# Minibinder variants against a gamma-glutamylcyclotransferase AIG2-like domain-containing protein

The target is a gamma-glutamylcyclotransferase AIG2-like domain-containing protein from Pseudomonadota.

Target sequence: MNYFAYGSNMSLARLKNRVPSAQRLGIFYLEAHDLRFHKASKDGSAKCDAFYTGDDCRIYGCLFDIAEEEKALLDQYEGLGIGYAEKQVQLLNDKQESIPAFTYCALLVNELLLPYDWYLQHVLVGAKEAQLPESYICRLESINTWEDPLAERAQKERAIHRQPS

Starting binder: SLDNDLMMLLFTKELNKKVSKEEKPEYQKYLVKLVHAIEEQDKEFLDTVSPKILAKLFEVLLDVMEKNGYEKLENYKNLKEMYKEFLKRN

Predicted structure:
């Protein structure tokens, strides 16, 4: 199945912990949507959303192939029907090739929240691994963050990128 | 638990009504810590935060739970027990 990840799931290490079959297929973008950090999370922070604008905005991300039998696991981790809804989308790449995929869009929104620094790091790690456009990565680097009040949680989340060899 | 996506949305929206934009980062921080302390039954946390801040946060949590009819949930019982302890200490 074709899955479009535009947030923390762009980190292959993080995604494979949840969906072991995941394979990155390449860079794609979604037209008429803007990246927003306004999806309310149980941890008290904001997560990514593919916010429909209908204008010239676009969201860059990664197309992944995942096994059909693992979709239900991904849906569970994303809180499908509570925090996020599934959306069928048409993606484009730099060659103007179009491909259908599914993605997740926020149901629970609070615009006064900020992401935690460790969450933005997950997004940045994935964006850099995939080699998203440099101007897009610079935008991500400029996003304001909060420090996670729970230091042990922050430490655990940062450790994901320090994979054992 | 009190820290599910919907509960945290409801708590943070109610907090937004009760504090200024300038106060929000500090109160948001202690909201997260208080929810965690309630989940862990950590009563000693109550001595680490200003009683004024805690009073407002308990008001937020209780208002949300009671206005939405969540009084029968086990996590409401845990909230009420922690609030009783707060009143006892202050």
């Amino acid at each position: 199945m074709n899955y479009f990840a535009y947030g923390s799931n762009m980190s292959l290490a993080r995604l494979k912990n949840r969906v072991p079959s995941a394979q990155r297929l390449g860079i794609f973008y979604l037209e008429a949507h803007d990246l927003r950090f306004h999806k309310a999370s149980k941890d008290g922070s904001a997560k990514c959303d593919a916010f429909y604008t209908g204008d010239d905005c676009r969201i860059y991300g990664c197309l992944f192939d995942i096994a059909e039998e693992e979709k239900a696991l991904l849906d569970q981790y994303e809180g499908l029907g509570i925090g996020y809804a599934e959306k069928q989308v048409q993606l484009l790449n730099d060659k103007q090739e179009s491909i259908p995929a599914f993605t997740y869009c926020a149901l629970l929104v609070n615009e006064l929240l900020l992401p935690y620094d460790w969450y933005l790091q997950h997004v940045l790690v994935g964006a850099k691994e995939a080699q998203l456009p440099e101007s897009y990565i610079c935008r991500l680097e400029s996003i304001n963050t909060w420090e996670d009040p729970l230091a042990e949680r922050a430490q655990k989340e940062r450790a994901i990128h320090r994979q054992p060899s | 638990s009190l820290d599910n996506d919907l509960m945290m949305l409801l708590f943070t929206k109610e907090l937004n009504k009760k504090v200024s934009k300038e106060e929000k980062p500090e109160y948001q921080k202690y909201l997260v810590k208080l929810v965690h302390a309630i989940e862990e039954q950590d009563k000693e946390f109550l001595d680490t935060v200003s009683p004024k801040i805690l009073a407002k946060l308990f008001e937020v949590l209780l208002d949300v739970m009671e206005k939405n009819g969540y009084e029968k949930l086990e996590n409401y019982k845990n909230l009420k027990e922690m609030y009783k302890e707060f009143l006892k200490r202050n």

All structures and binding outcomes here are computed predictions, not measurements.

## Round 1: Leu9Phe/Lys24Trp

Leu9Phe/Lys24Trp is predicted to strengthen binding greatly and becomes the running best. In binder helix 1, Phe9 meets target Ala40 and Leu108 as leucine did, but with a broader nonpolar face. In helix 2, Lys24 only grazed target Leu112, whereas Trp24 rests against it and hydrogen-bonds to its backbone. Together they apparently outweigh binder Thr12's lost interactions with target Asn110 and Leu113.

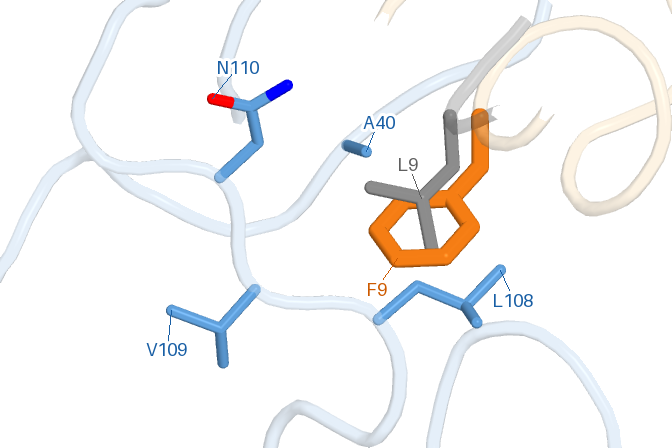
Leu9Phe (old side chain gray, new orange) with target Ala40, Leu108, Val109 and Asn110 (blue). Here and below, any dashes link polar atoms that lie close in one sampled model; the discussion ignores those that don't recur across predictions.

## Round 2: Phe9Leu

The reversion Phe9Leu is expected to give a much weaker binder. Leucine still reaches target Ala40 and Leu108 and even adds Asn110. This isolates the value of Phe9, whose flat ring probably fits the patch better than a smaller, branched side chain.

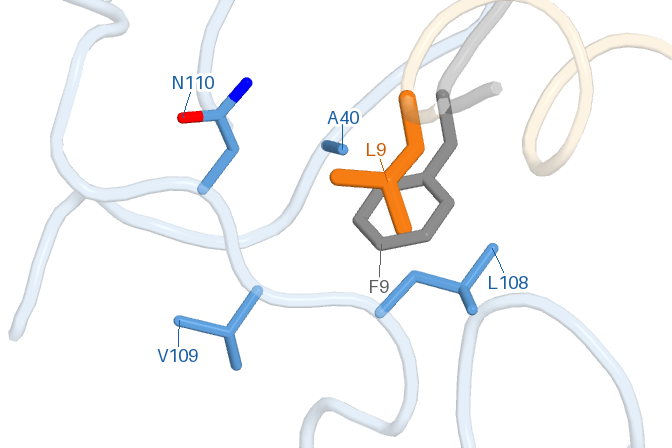
Phe9Leu beside target Ala40, Leu108 and Asn110.

## Round 3: Met8Gln/Gln28Asn

Met8Gln/Gln28Asn is predicted to weaken binding. Polar Gln8 keeps methionine's contact with target Lys42 but loses Gly44. The shorter Asn28 gives up the hydrogen bond to that glycine's backbone and only skims target Trp146. Both mutations loosen the hold on the same loop, so either could be responsible.

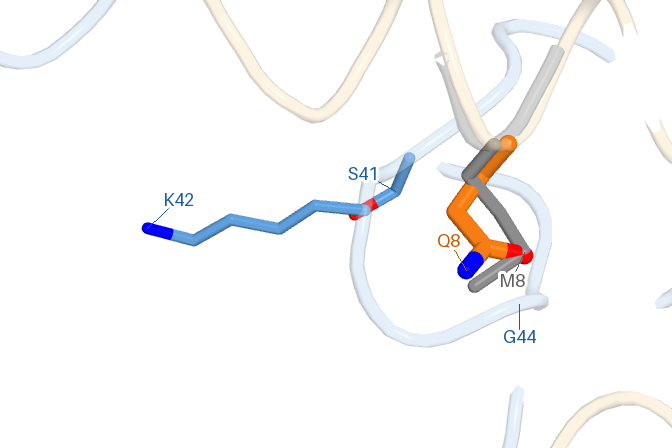
Met8Gln with target Ser41, Lys42 and Gly44.

## Round 4: Lys29Gln/Lys33Gln

Lys29Gln/Lys33Gln is expected to be a far weaker binder. Both helix 2 lysines lay against target Pro149, and the variant cannot be placed reliably on the target. Altered packing or lost positive charge might explain this.

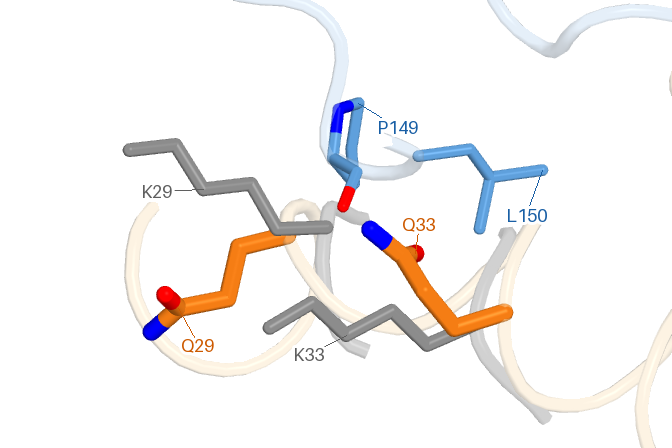
Lys29Gln/Lys33Gln overlaid on the earlier pose, with target Pro149 and Leu150.

## Round 5: Asp3Ile

Asp3Ile is predicted to strengthen binding and joins Phe9 and Trp24 in the running best. Either side chain at this binder loop position only brushes target Lys42, so the benefit may be indirect. Binder Leu6, Met8 and Trp24 gain contact with target Leu108, Ser41 and Leu113, respectively, although Trp24 loses its hydrogen bond.

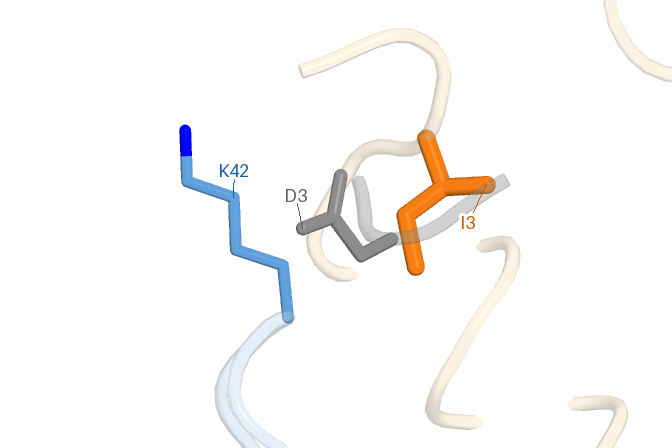
Asp3Ile near target Lys42.

## Round 6: Asp5Gln

With Asp5Gln, a weaker binder is expected. In helix 1, Asp5 formed a salt bridge with target Lys39 and a hydrogen bond to the backbone of target Lys42. Neutral glutamine hydrogen-bonds to Lys39 but keeps neither original interaction, suggesting that this site prefers a carboxylate.

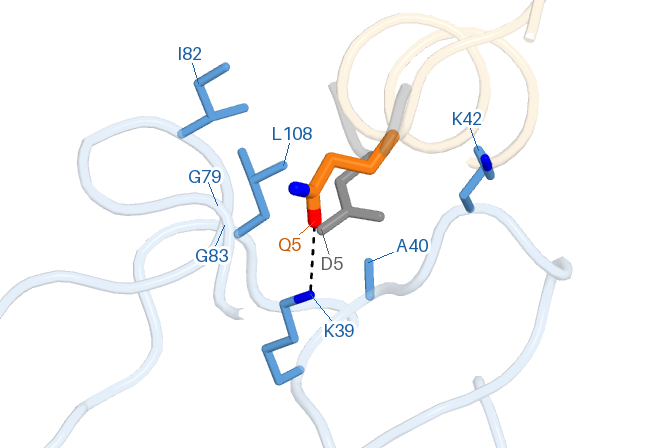
Asp5Gln among target Lys39, Lys42, Ile82 and Gly83.

## Round 7: Met8Glu/Thr12Tyr

Met8Glu/Thr12Tyr is predicted to weaken binding sharply. Met8 lay along target Ser41, Lys42 and Gly44, while Thr12 lightly touched target Asn110 and Leu113. No dependable complex emerges, so unwelcome charge at position 8 and crowding at 12 remain only possibilities.

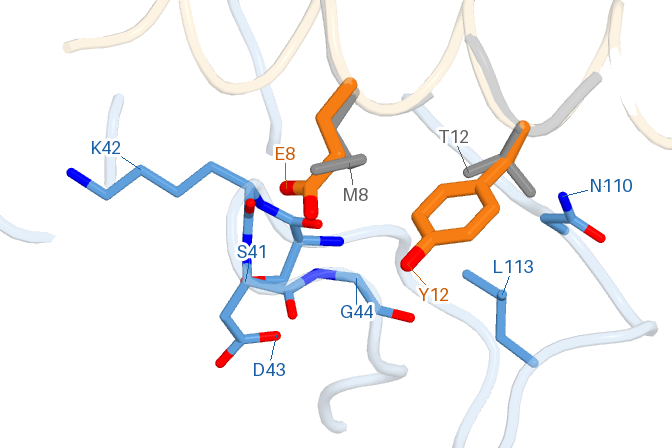
Met8Glu/Thr12Tyr overlaid on the earlier pose, with target Ser41 to Gly44, Asn110 and Leu113.

## Round 8: Met8Thr/Lys33Tyr

Met8Thr/Lys33Tyr is expected to be a much weaker binder. Tyr33 keeps lysine's contact with target Pro149, adds a hydrogen bond to its backbone and reaches target Leu150. Short Thr8, however, retains only target Ser41, releasing Lys42 and Gly44. That loss plausibly dominates, though neither mutation is tested alone.

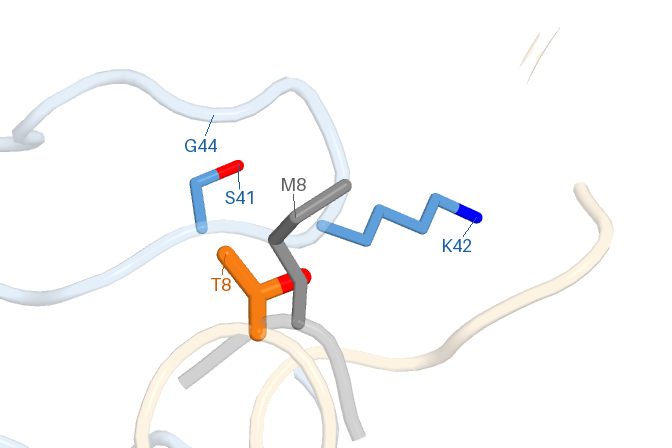
Met8Thr beside target Ser41, Lys42 and Gly44.

## Round 9: Val32Leu

Val32Leu is predicted to weaken binding severely. Valine in helix 2 sat against target Pro149 and Leu150, and with leucine the binding mode becomes uncertain. Since both are hydrophobic, the likely problem is a space too snug for the longer side chain.

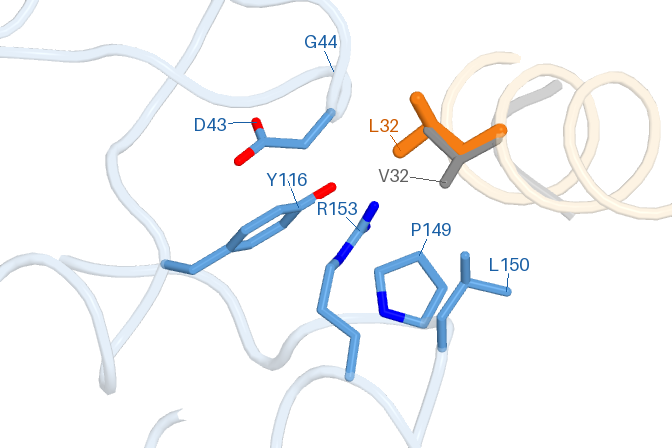
Val32Leu amid target Asp43, Tyr116, Pro149, Leu150 and Arg153.

## Round 10: Asn4Tyr/Phe9Leu

For Asn4Tyr/Phe9Leu, the prediction is much weaker binding. Tyr4, in the binder's opening loop, has only the glancing contact with target Lys42 that asparagine had, and Leu9 stays against target Ala40 and Leu108. Given round 2, removing the Phe9 ring could suffice to explain the result.

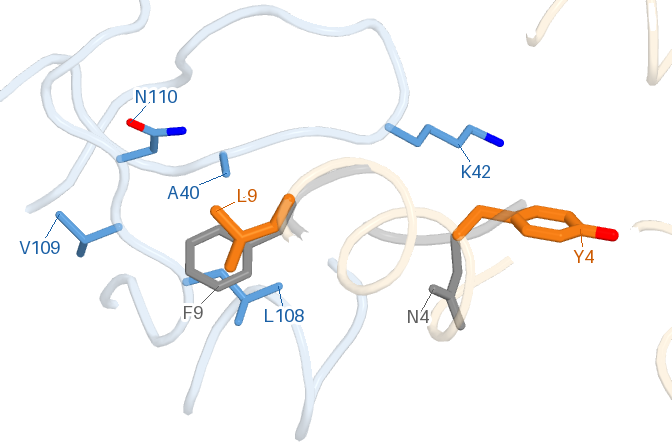
Asn4Tyr/Phe9Leu with target Ala40, Lys42 and Leu108.

## Round 11: Asp5Ile/Asn16Thr

Asp5Ile/Asn16Thr is expected to yield a far weaker binder. Ile5 leans on target Ile82, forfeiting the salt bridge to target Lys39 and the hydrogen bond to Lys42. Thr16 preserves asparagine's contact with target Leu112, making position 5 the likelier cause, in line with round 6.

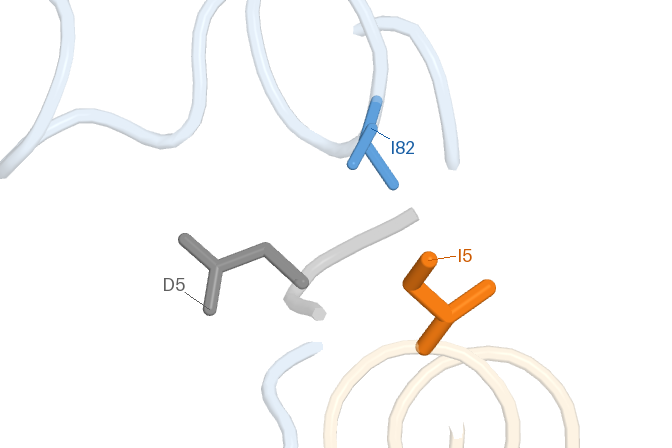
Asp5Ile near target Ile82, with the old binder overlaid on the new pose.

## Round 12: Leu6Pro

Leu6Pro is predicted to weaken binding greatly. Leucine made hydrophobic contact with target Leu108, and the variant has no trustworthy placement. Proline lacks a backbone amide hydrogen and may distort helix 1 between binder Asp5 and Phe9.

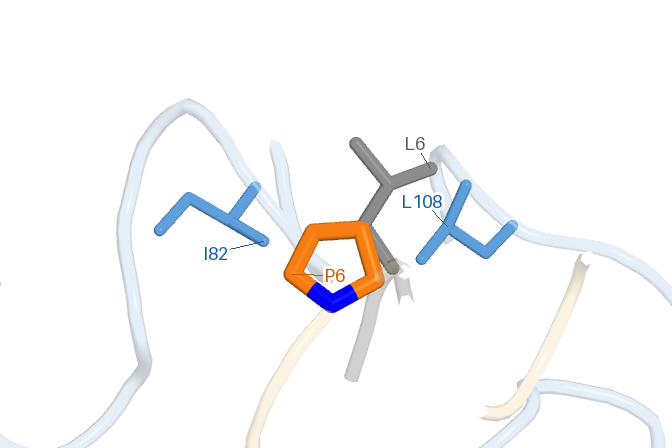
Leu6Pro overlaid on the earlier pose, with target Ile82 and Leu108.

## Round 13: Phe9Ile/Trp24Lys

Phe9Ile/Trp24Lys is expected to be a much weaker binder. It removes one aromatic group from target Ala40 and Leu108, and another from target Leu112, Leu113 and Trp146. The resulting complex is too uncertain to interpret, but round 2 suggests that losing Phe9 contributes.

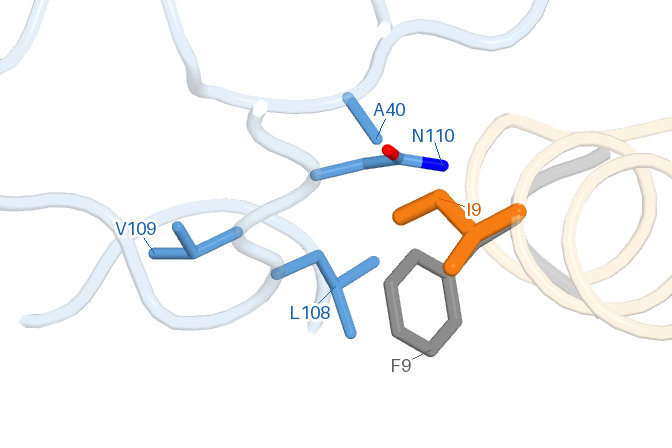
Phe9Ile overlaid on the earlier pose, with target Ala40 and Leu108.

## Round 14: Thr12Ser/Trp24Met

Thr12Ser/Trp24Met leaves predicted binding essentially unchanged and is not carried forward. Ser12, like threonine, hardly engages the target. Met24 holds target Leu112 but lets go of Leu113 and Trp146. Binder Gln28 and Pro25, respectively, pick up those two residues, which may compensate.

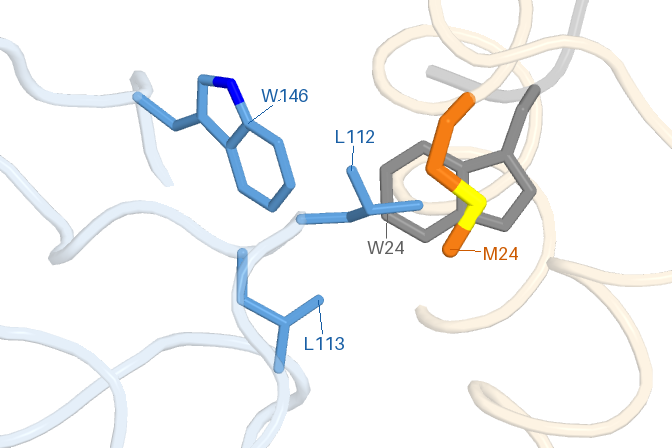
Trp24Met with target Leu112, Leu113 and Trp146.

## Round 15: Asn4Trp

Asn4Trp is predicted to weaken binding sharply. Both side chains merely graze target Lys42, so local contacts offer no explanation. The contacts that binder Leu6, Met8 and Trp24 gained in round 5 disappear, hinting that the bulky ring changes how the binder sits.

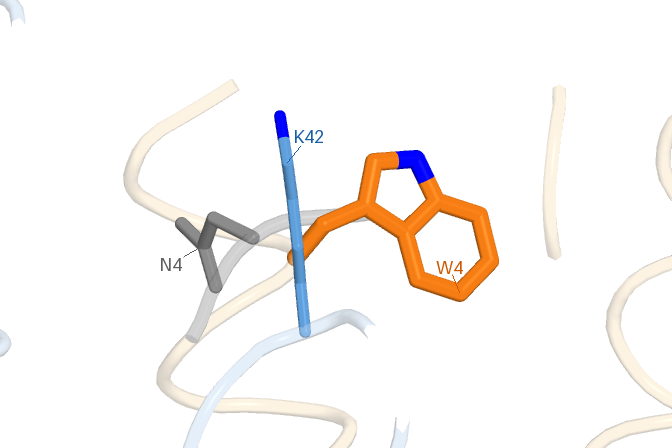
Asn4Trp near target Lys42.

## Round 16: Met8Phe/Thr12Phe

From Met8Phe/Thr12Phe, a far weaker binder is expected. Its position on the target is unresolved. Rigid rings on successive turns of helix 1 may not fit where flexible Met8 followed target Ser41, Lys42 and Gly44 and small Thr12 approached target Asn110 and Leu113.

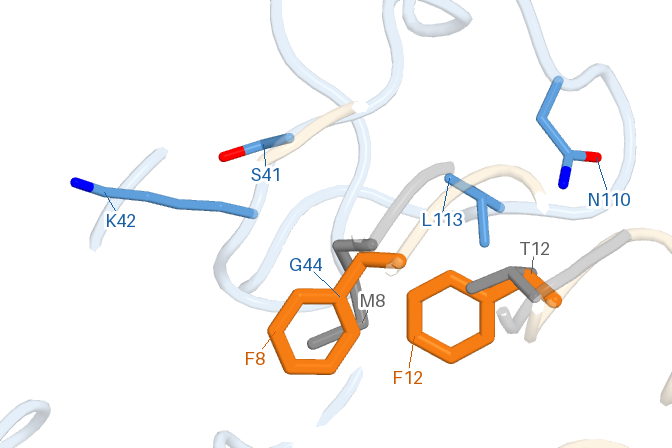
Met8Phe/Thr12Phe with target Ser41, Lys42, Gly44, Asn110 and Leu113.

## Round 17: Met8Phe/Gln28Phe

Met8Phe/Gln28Phe is predicted to weaken binding. Phe8 keeps methionine's partners. Phe28 lies against target Gly44, Leu113 and Trp146 but cannot supply glutamine's hydrogen bond to the Gly44 backbone, a plausible cause of the decline. The larger loss in round 16, which shares Phe8, suggests that bulk at binder position 12 is costly.

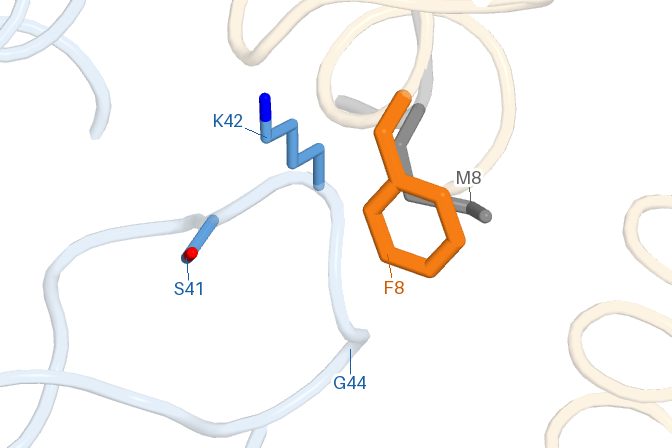
Met8Phe beside target Ser41, Lys42 and Gly44.

## Round 18: Phe9Arg

Phe9Arg is expected to be a much weaker binder. Arginine abandons target Ala40 and Leu108 and scarcely reaches Val109, while binder Met8, Trp24 and Val32 also shed contacts. A charged side chain appears poorly suited to this nonpolar patch.

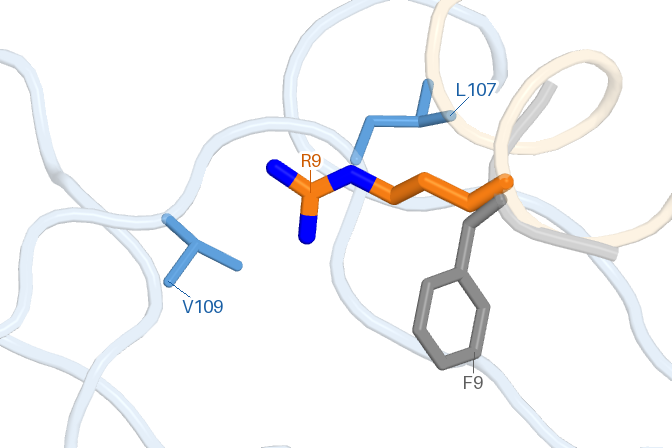
Phe9Arg with target Leu107 and Val109, the old binder overlaid on the new pose.

## The best design and what the target favors

The highest-ranked variant is Asp3Ile/Leu9Phe/Lys24Trp, from round 5. Its interface is modelled with confidence, and it is expected to be a far stronger binder than the starting design.

Final binder: SLINDLMMFLFTKELNKKVSKEEWPEYQKYLVKLVHAIEEQDKEFLDTVSPKILAKLFEVLLDVMEKNGYEKLENYKNLKEMYKEFLKRN

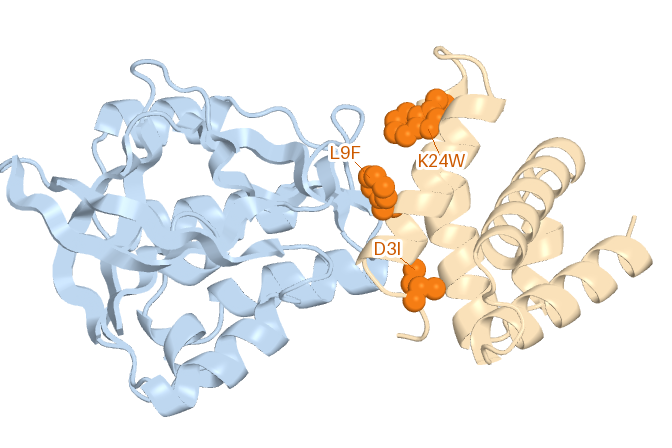
The final complex, with the target pale blue, the binder pale orange and the Asp3Ile/Leu9Phe/Lys24Trp side chains as orange spheres.

On binder helix 1, the predictions most clearly favor the aromatic Phe9 against target Ala40 and Leu108, and the acidic Asp5 at target Lys39 and the Lys42 backbone. They also support helix-compatible Leu6 and, from paired mutations only, long, flexible Met8 and a small residue at 12. In the preceding loop, isoleucine is preferred to aspartate at 3.

On helix 2, they favor compact Val32 against target Pro149 and Leu150. Paired mutations point to a hydrophobic residue at 24, tryptophan or perhaps methionine, against target Leu112. They also support Gln28 as a hydrogen-bond donor to target Gly44, and keeping binder Lys29 and Lys33.

The predictions argue against tryptophan at binder position 4, loss of charge at 5, proline at 6, aliphatic or positively charged replacements at 9, and extra bulk at 32 and probably 12.